The target was a bacterial response regulator, or possibly one domain of it. Its site was a helical surface with a long hydrophobic stripe bordered by charged and polar side chains.

Target sequence: MEAKILIADDEEQIRELLSMYLERFNYQIDTAANASEALALMDDVTYDIILTDKNMPDADGNIEGGMEILRYVNETKPDTEAIMITGYATVETAVEAMKLGAIDYIMKPIPLEELKAKIDRVLEYQKFINSEHTLKLYRNLQGQVLDILGRQDDIPEEEMHKKLRTLGSRIDQIFGLQKEYEKIIQSQSDALKNIESMVAYLSEAIPSDSPYFDVIDKIKSETEKRIYE

Starting minibinder: NEEAERLIQEINELIRELQNLDPPDFWDIAREAVRKVDELVDAAKGSENSPALYRIALEFLLILIPLWFAHIIYQIRKRRRR

Predicted structure:
Amino acid sequence: MEAKILIADDEEQIRELLSMYLERFNYQIDTAANASEALALMDDVTYDIILTDKNMPDADGNIEGGMEILRYVNETKPDTEAIMITGYATVETAVEAMKLGAIDYIMKPIPLEELKAKIDRVLEYQKFINSEHTLKLYRNLQGQVLDILGRQDDIPEEEMHKKLRTLGSRIDQIFGLQKEYEKIIQSQSDALKNIESMVAYLSEAIPSDSPYFDVIDKIKSETEKRIYE
Amino acid sequence: NEEAERLIQEINELIRELQNLDPPDFWDIAREAVRKVDELVDAAKGSENSPALYRIALEFLLILIPLWFAHIIYQIRKRRRR
């Protein structure tokens, strides 16, 4: 089944560029010009990947529609991964996107070959976390080992050696891919700890009578819940 | 054969480490175990006792594959509790 990708960006040129490029690889591409359109599409279609721009109108007309999309995906779409597209690298923007569950980010101007590589990596790792797909792979490998073992006396030595080397190579490849998935999970955890450090500094620096004190204190509490719970 | 006996001992030690289901570097240890099974398979080629060595290699794979799946389930459940 072909991967389904939603592109959420308020710039028509970006939507057209990414659509034309990615459709060449047999992805199913939908586009949205704002957060309201993106949310409506996600209610009708289950996407594998959302590419969202940070600076896009949300449902309330604010320019942070990309963050609204990330929150929605994180809260309601466990089978969907999000990649944030940003016009410049700010530590706060990238860290906030990762805190909301974005799997990666990419900077404008968008390097198309890098984007394709990121998409393919995410799609490959999604196959590993699908428990039905993983169970099928486990049963297939186990079945191959049991079949060879049960027929060992009937298999010539040269064929036996080849079968075992082929099986070992396949298992090693699978283990390598699983290692890469676990590195992605750890990177998300490390980003949350960096946010905790920055919020702790801000909590100490801002006066208790500041209009922003309660907001920063709430962010500190929520960050600690995500790290330690 | 001495090389095969050494490899069998090394694979058993790696499997013992994997039985914790969450050692540091689980997949590196698992990949090393598979690579040593591959070395055992190569050491068995042309040997008088190659049928026994191939059987031992297959039995190691029967142990490693369930450990792989158990680790994945453990990691999925650990992630959901956070």
């Amino acid at each position: 089944m072909e991967a389904k990708i939603l592109i959420a960006d308020d710039e028509e040129q970006i939507r057209e560029l990414l659509s034309m490029y990615l459709e060449r690889f047999n992805y199913q591409i939908d586009t949205a010009a704002n957060a309201s359109e993106a949310l409506a599409l996600m209610d009708d279609v289950t996407y594998d990947i959302i590419l969202t721009d940070k600076n896009m109108p949300d449902a309330d007309g604010n320019i942070e529609g990309g963050m609204e999309i990330l929150r929605y995906v994180n809260e309601t779409k466990p089978d969907t991964e999000a990649i944030m597209i940003t016009g410049y690298a700010t530590v706060e923007t990238a860290v906030e996107a990762m805190k909301l569950g974005a799997i990666d980010y990419i900077m404008k101007p968008i390097p198309l070959e890098e984007l394709k590589a990121k998409i393919d990596r995410v799609l490959e790792y999604q196959k590993f976390i699908n428990s039905e797909h993983t169970l099928k792979l486990y049963r297939n490998l186990q079945g191959q080992v049991l079949d060879i073992l049960g027929r060992q006396d009937d298999i010539p030595e040269e064929e036996m050696h080849k079968k075992l080397r082929t099986l070992g190579s396949r298992i090693d490849q699978i283990f390598g891919l699983q290692k890469e998935y676990e590195k992605i999970i750890q990177s998300q955890s490390d980003a949350l700890k960096n946010i905790e450090s920055m919020v702790a500094y801000l909590s100490e620096a801002i006066p208790s009578d500041s209009p922003y004190f309660d907001v920063i204190d709430k962010i500190k509490s929520e960050t600690e819940k995500r790290i330690y719970e | 054969n001495e090389e095969a006996e050494r490899l069998i001992q090394e694979i058993n030690e790696l499997i013992r480490e994997l039985q914790n289901l969450d050692p540091p570097d689980f997949w590196d240890i698992a990949r090393e175990a598979v690579r040593k099974v591959d070395e055992l398979v190569d050491a068995a080629k042309g040997s008088e006792n190659s049928p026994a060595l191939y059987r031992i290699a297959l039995e190691f794979l029967l142990i490693l594959i369930p450990l792989w799946f158990a680790h994945i389930i453990y990691q999925i459940r650990k992630r959901r509790r956070r």

The binder had 82 residues, so every higher residue number here belongs to the target. Its second helix ran along the target from H161 to E182, while its third lay against Y138, L141, V145 and their neighbours. All structures and binding effects were computed with a model, and none was measured. Each step mutated the parent, meaning the best design up to that point.

The first step, D38M, was predicted to boost binding. On the binder's second helix, aspartate had formed a salt bridge with target R165. Methionine gave that up but stayed against R165 and reached G168 and S169, while binder R35 settled against D172. An uncharged side chain may suit this spot better, even at the cost of an ion pair. This design became the parent.

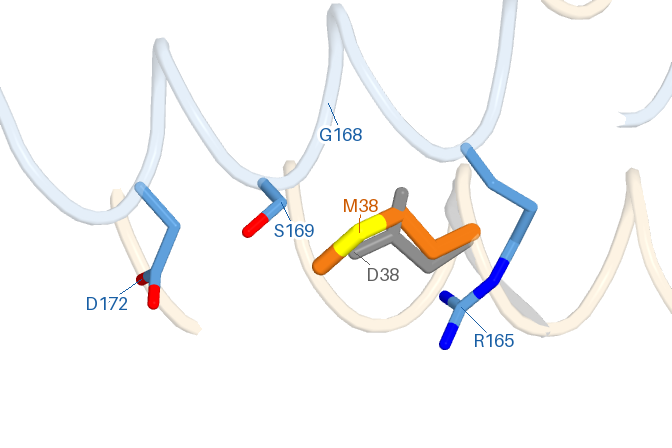
D38M beside target R165, G168, S169 and D172, with the old side chain in gray, the new one in orange and the target's residues in blue. In every panel, a dashed line is a polar contact in that particular model; some don't hold up in repeat predictions, and the text doesn't count them.

With W27F, L62Q and W68M together, predicted affinity decreased sharply. F27 kept tryptophan's neighbours but lost its hydrogen bond to target E182, and Q62 put a polar amide against V145 and L149. On the third helix, W68 had spanned T134, L137, Y138, L141 and F175, whereas methionine touched only F175. Losing that broad ring seemed the likeliest cause, though the mutations were not separated. None was kept.

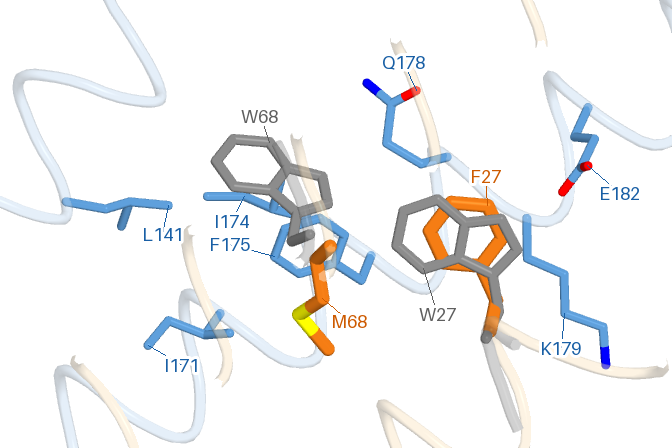
W68M and W27F, with target L141, I174, F175, Q178, K179 and E182.

The next step combined W27Y, P66E and R77A, and predicted affinity increased. Y27 held the same patch of target F175, Q178, K179 and E182 without the hydrogen bond. Position 66 traded contact with M98 for Y138, A77 let go of E124, and binder W68 gained Q178. Removing a proline may have steadied the third helix, but no single mutation could be credited. All three passed into the new parent.

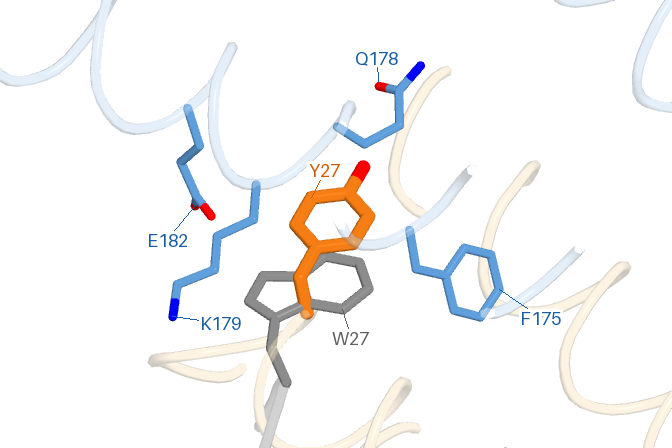
W27Y against target F175, Q178, K179 and E182.

A44L, L58K and K78Y made the design far less likely to bind, by the model, and were dropped. Position 44 only grazed the target and 78 had no lasting contact, before or after, which pointed to 58. Leucine there had nestled among target V145, I148, L149 and L164. Lysine found a hydrogen bond to Q152, but this probably could not repay the cost of placing a charge among hydrophobic side chains.

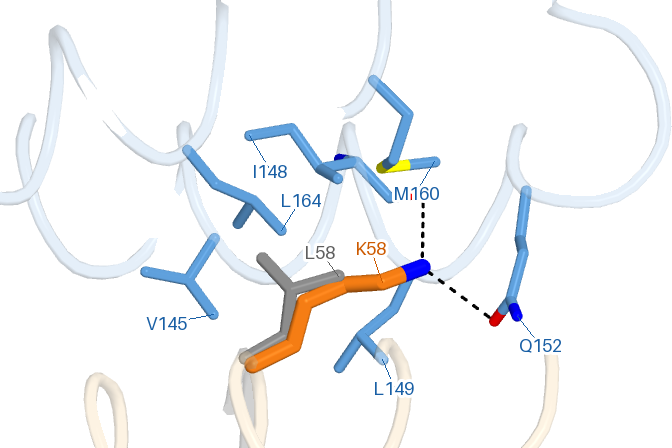
L58K among target V145, I148, L149, Q152, M160 and L164.

A design carrying Y54L, L64I and W68Y was predicted to bind much worse. L54 lost target E157, while I64 made fuller contact with F175. Y68 hydrogen-bonded to Q178 but no longer reached T134, L137, Y138 or I174. As with methionine, a smaller side chain at 68 left much of tryptophan's patch uncovered, a plausible cause, although the other mutations may have contributed. The parent stood.

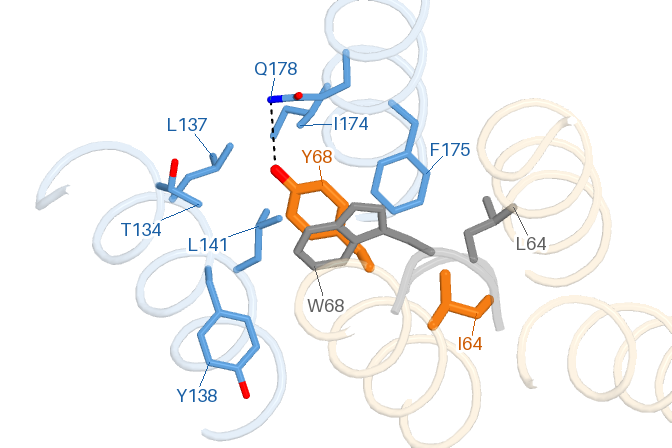
W68Y and L64I, with target T134, L137, Y138, I174, F175 and Q178.

D42E, P51S and R82Y left predicted affinity about level and were not retained. E42 preserved the hydrogen bond to target H161 and the salt bridge to R165, though binder M38 and V41 slipped off that arginine. S51 kept the backbone hydrogen bond to Q152 and added one from its side chain. At the binder's tail, tyrosine merely brushed I227, as arginine had.

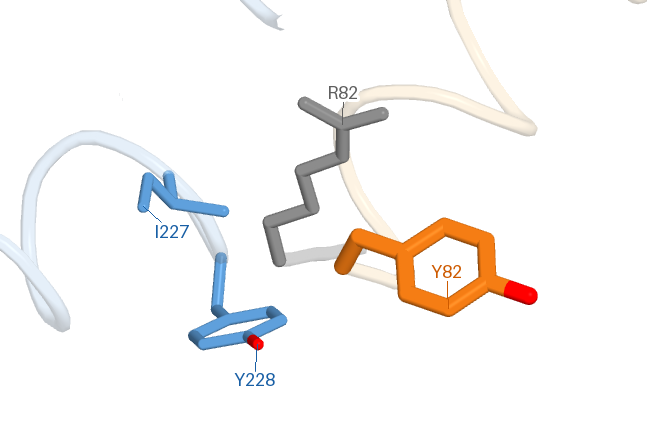
R82Y near target I227 and Y228.

V41I, on the second helix, made no appreciable difference to predicted binding. Isoleucine lay against target H161, L164 and R165 just as valine had. There was apparently room for the extra carbon, but it reached nothing new, and the parent kept valine.

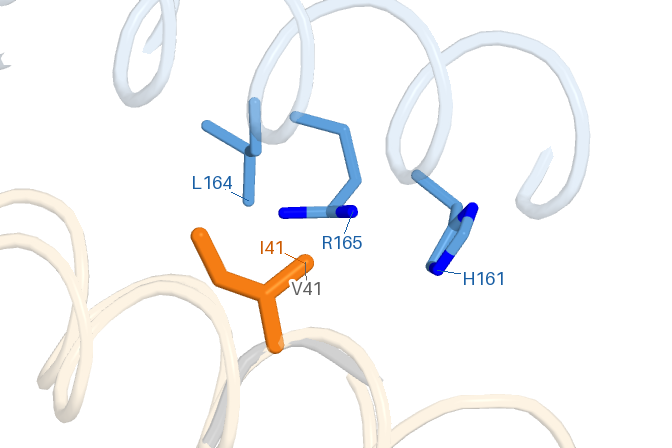
V41I beside target H161, L164 and R165.

After L58M, the design was about as likely to bind as the parent, by the model. Methionine retained target V145, I148, L149 and L164 and extended to Q152. Nearby, binder L62 gained Q142 and L61 lost L167. A flexible hydrophobic chain seemed an adequate substitute here, but leucine stayed.

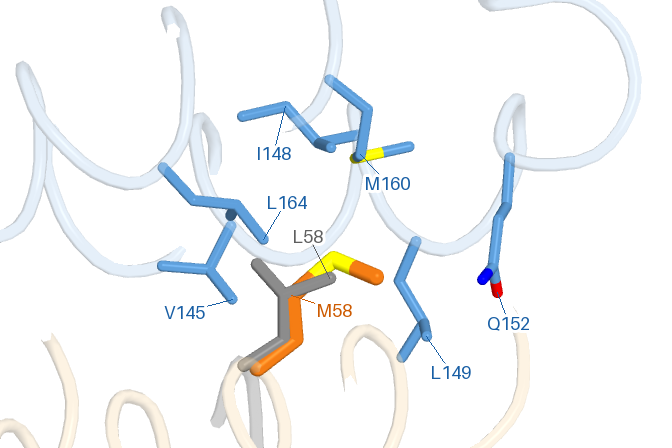
L58M among target V145, I148, L149, Q152, M160 and L164.

K45S, in the loop between the second and third helices, was neutral in the prediction. Lysine had rested on target H161, whereas serine only skimmed H161 and E157. The lysine contact therefore appeared to contribute little. The mutation was not carried forward.

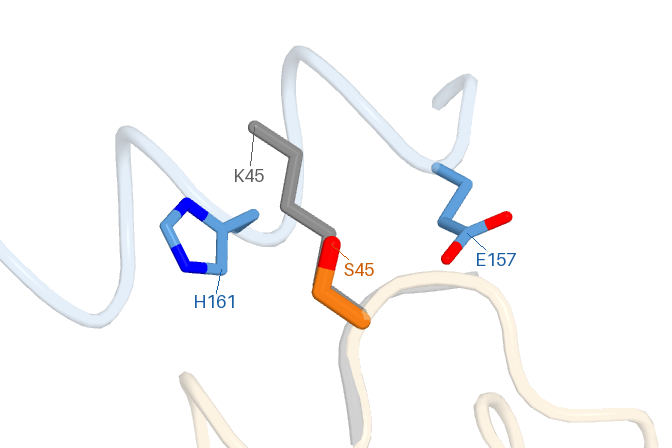
K45S near target E157 and H161.

Predicted affinity hardly moved with M38S. Serine touched target R165 but gave up methionine's contacts with G168 and S169. This put the first step in a different light: if a small polar residue did about as well, the earlier gain probably owed more to removing aspartate than to adding hydrophobic bulk. M38 remained in the parent.

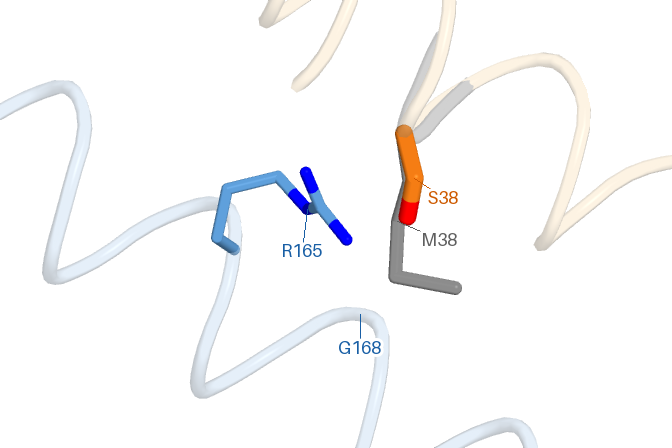
M38S beside target R165 and G168.

Together, Y27R, D28R and R79F were predicted to diminish binding. R27 left tyrosine's patch for target G176 and sat close to the like charge of K179, while R28 lost the salt bridge to that lysine. Position 79 moved from I185 to Q186, the binder shifted on the target, and its W68 lost T134. Repulsion and the missing aromatic ring at 27 were both reasonable suspects. The set was discarded.

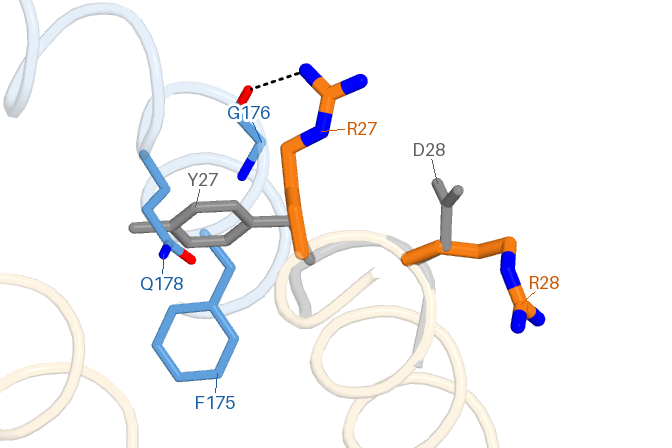
Y27R and D28R, with target F175, G176 and Q178.

The combination of P51F, L62T and R82Q was predicted to bind about as well as the parent, which it did not replace. F51 exchanged the backbone hydrogen bond to target Q152 for contact with E157 and M160. T62 drew back from V145, and Q82 hydrogen-bonded to K193. Either gains and losses cancelled, or these positions mattered little.

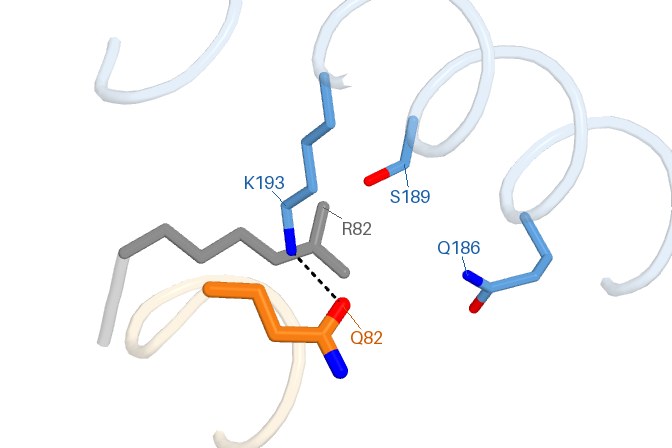
R82Q near target Q186, S189 and K193.

With V41N, modelled binding was essentially unchanged. Asparagine stayed against target H161 and L164 and hydrogen-bonded to the H161 backbone, while packing against R165 fell away at binder positions 38, 41 and 42. The new bond may have compensated, allowing a polar residue at this edge of the stripe. Valine was retained.

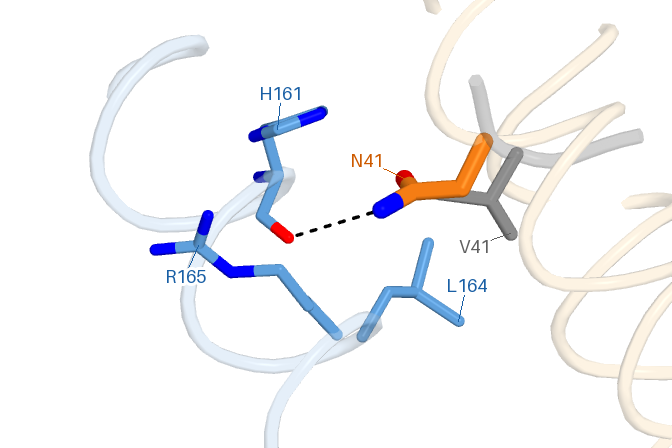
V41N beside target H161, L164 and R165.

F69K, on the third helix, neither raised nor lowered predicted affinity appreciably. Phenylalanine had touched target L135 and Y138, and lysine kept only Y138, perhaps through the hydrocarbon part of its chain. The ring at 69 thus seemed dispensable, though the parent went on unchanged.

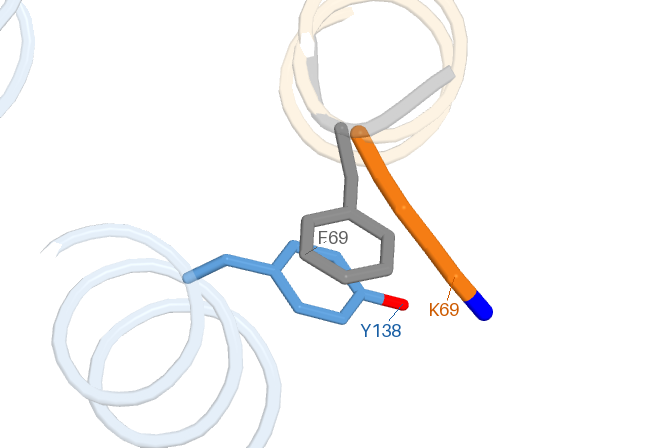
F69K against target Y138.

L58F made the design less likely to bind, by the model, and was rejected. Phenylalanine kept target V145, I148 and L164 and swapped L149 for M160, so the contacts alone did not explain the drop. Since methionine had been tolerated, the likely difficulty was shape: a rigid, flat ring may fit poorly where an aliphatic chain can adapt.

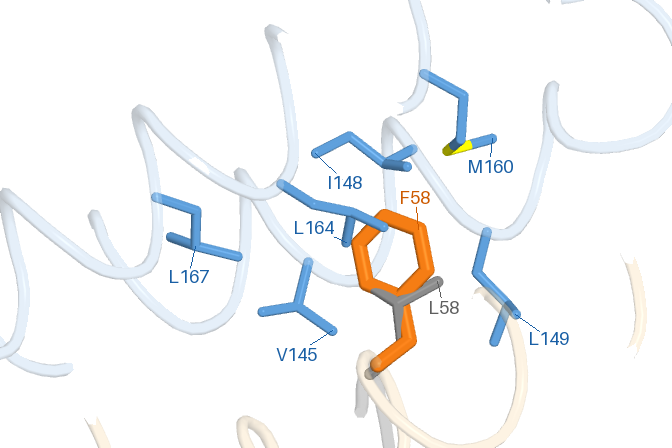
L58F among target V145, I148, L149, M160, L164 and L167.

When D42N, L58F and E66S were made together, predicted affinity decreased steeply. N42 hydrogen-bonded to target R165 but lost the salt bridge and the bond to H161, and S66 lost Y138. F58 added L167 to leucine's contacts as the binder shifted, parting its P51 from Q152 and its W68 from T134. The drop exceeded that for L58F alone, suggesting a further cost at 42, 66 or both. The parent was kept.

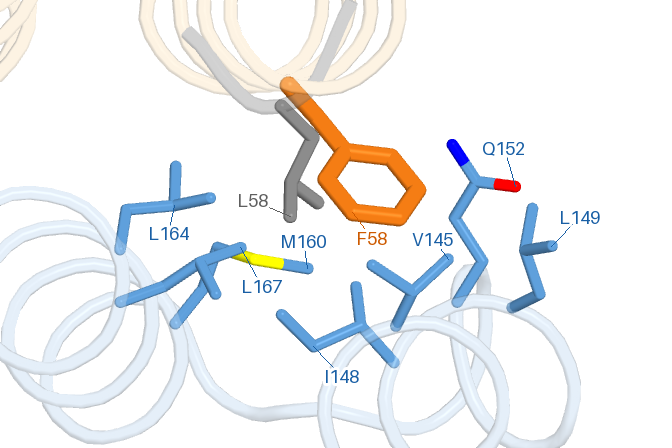
L58F with target V145, I148, L149, Q152, M160, L164 and L167.

D28H had little effect on predicted binding and was not adopted. Aspartate had formed a salt bridge with target K179, whereas histidine made no persistent contact. Ion pairs at the rim of an interface often contribute little because water competes for both partners. By inference, losing this one was not the main problem in the earlier step containing D28R.

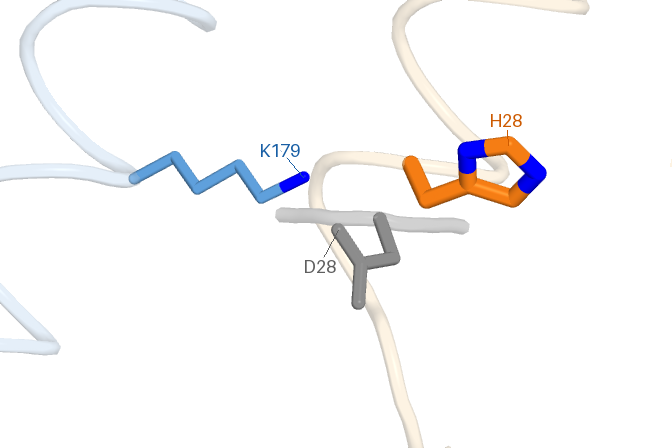
D28H near target K179.

The best design overall was the parent from the third step, carrying W27Y, D38M, P66E and R77A. It was predicted to bind far better than the start, and its interface was modelled with confidence.

Final sequence: NEEAERLIQEINELIRELQNLDPPDFYDIAREAVRKVMELVDAAKGSENSPALYRIALEFLLILIELWFAHIIYQIAKRRRR

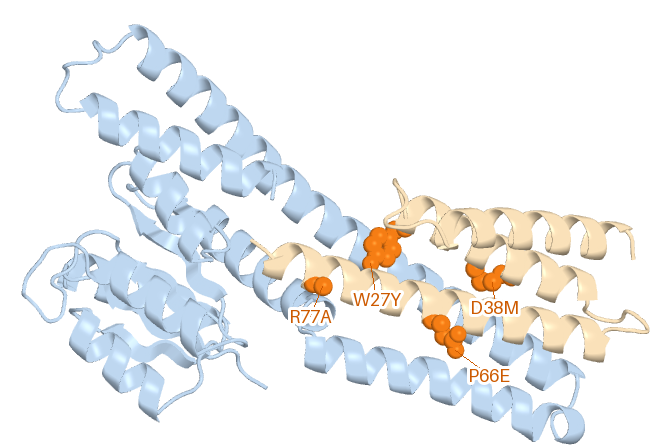
The whole final complex, with the target in pale blue, the binder in pale orange and the side chains that differ from the start as orange spheres.

Against this target, the predictions favored a pair of helices covering the hydrophobic stripe with side chains of the appropriate shape. Binder position 58 did best with leucine or methionine against target V145, I148, L149 and L164. Tryptophan at 68 spanned the surface from T134 to Q178, and both designs replacing it fared far worse, although each carried other mutations. An aromatic residue at 27, tyrosine in the best design, covered F175 through E182. Binder V34, Y54, L61 and I65 completed the hydrophobic face, and R31 and R35 paired with target D172, but none of these was tested alone.

Around that core, the predictions favored an uncharged residue at binder position 38 and, less certainly, an acidic one at 42 facing target H161 and R165, along with glutamate in place of proline at 66. Binder positions 28, 41, 45, 51, 62, 69 and 82 each tolerated some substitution without predicted gain. The clearest things to avoid were aspartate at 38 and phenylalanine at 58. The combined mutations also argued against lysine at 58, a smaller side chain at 68, and a positive charge at 27 beside target K179.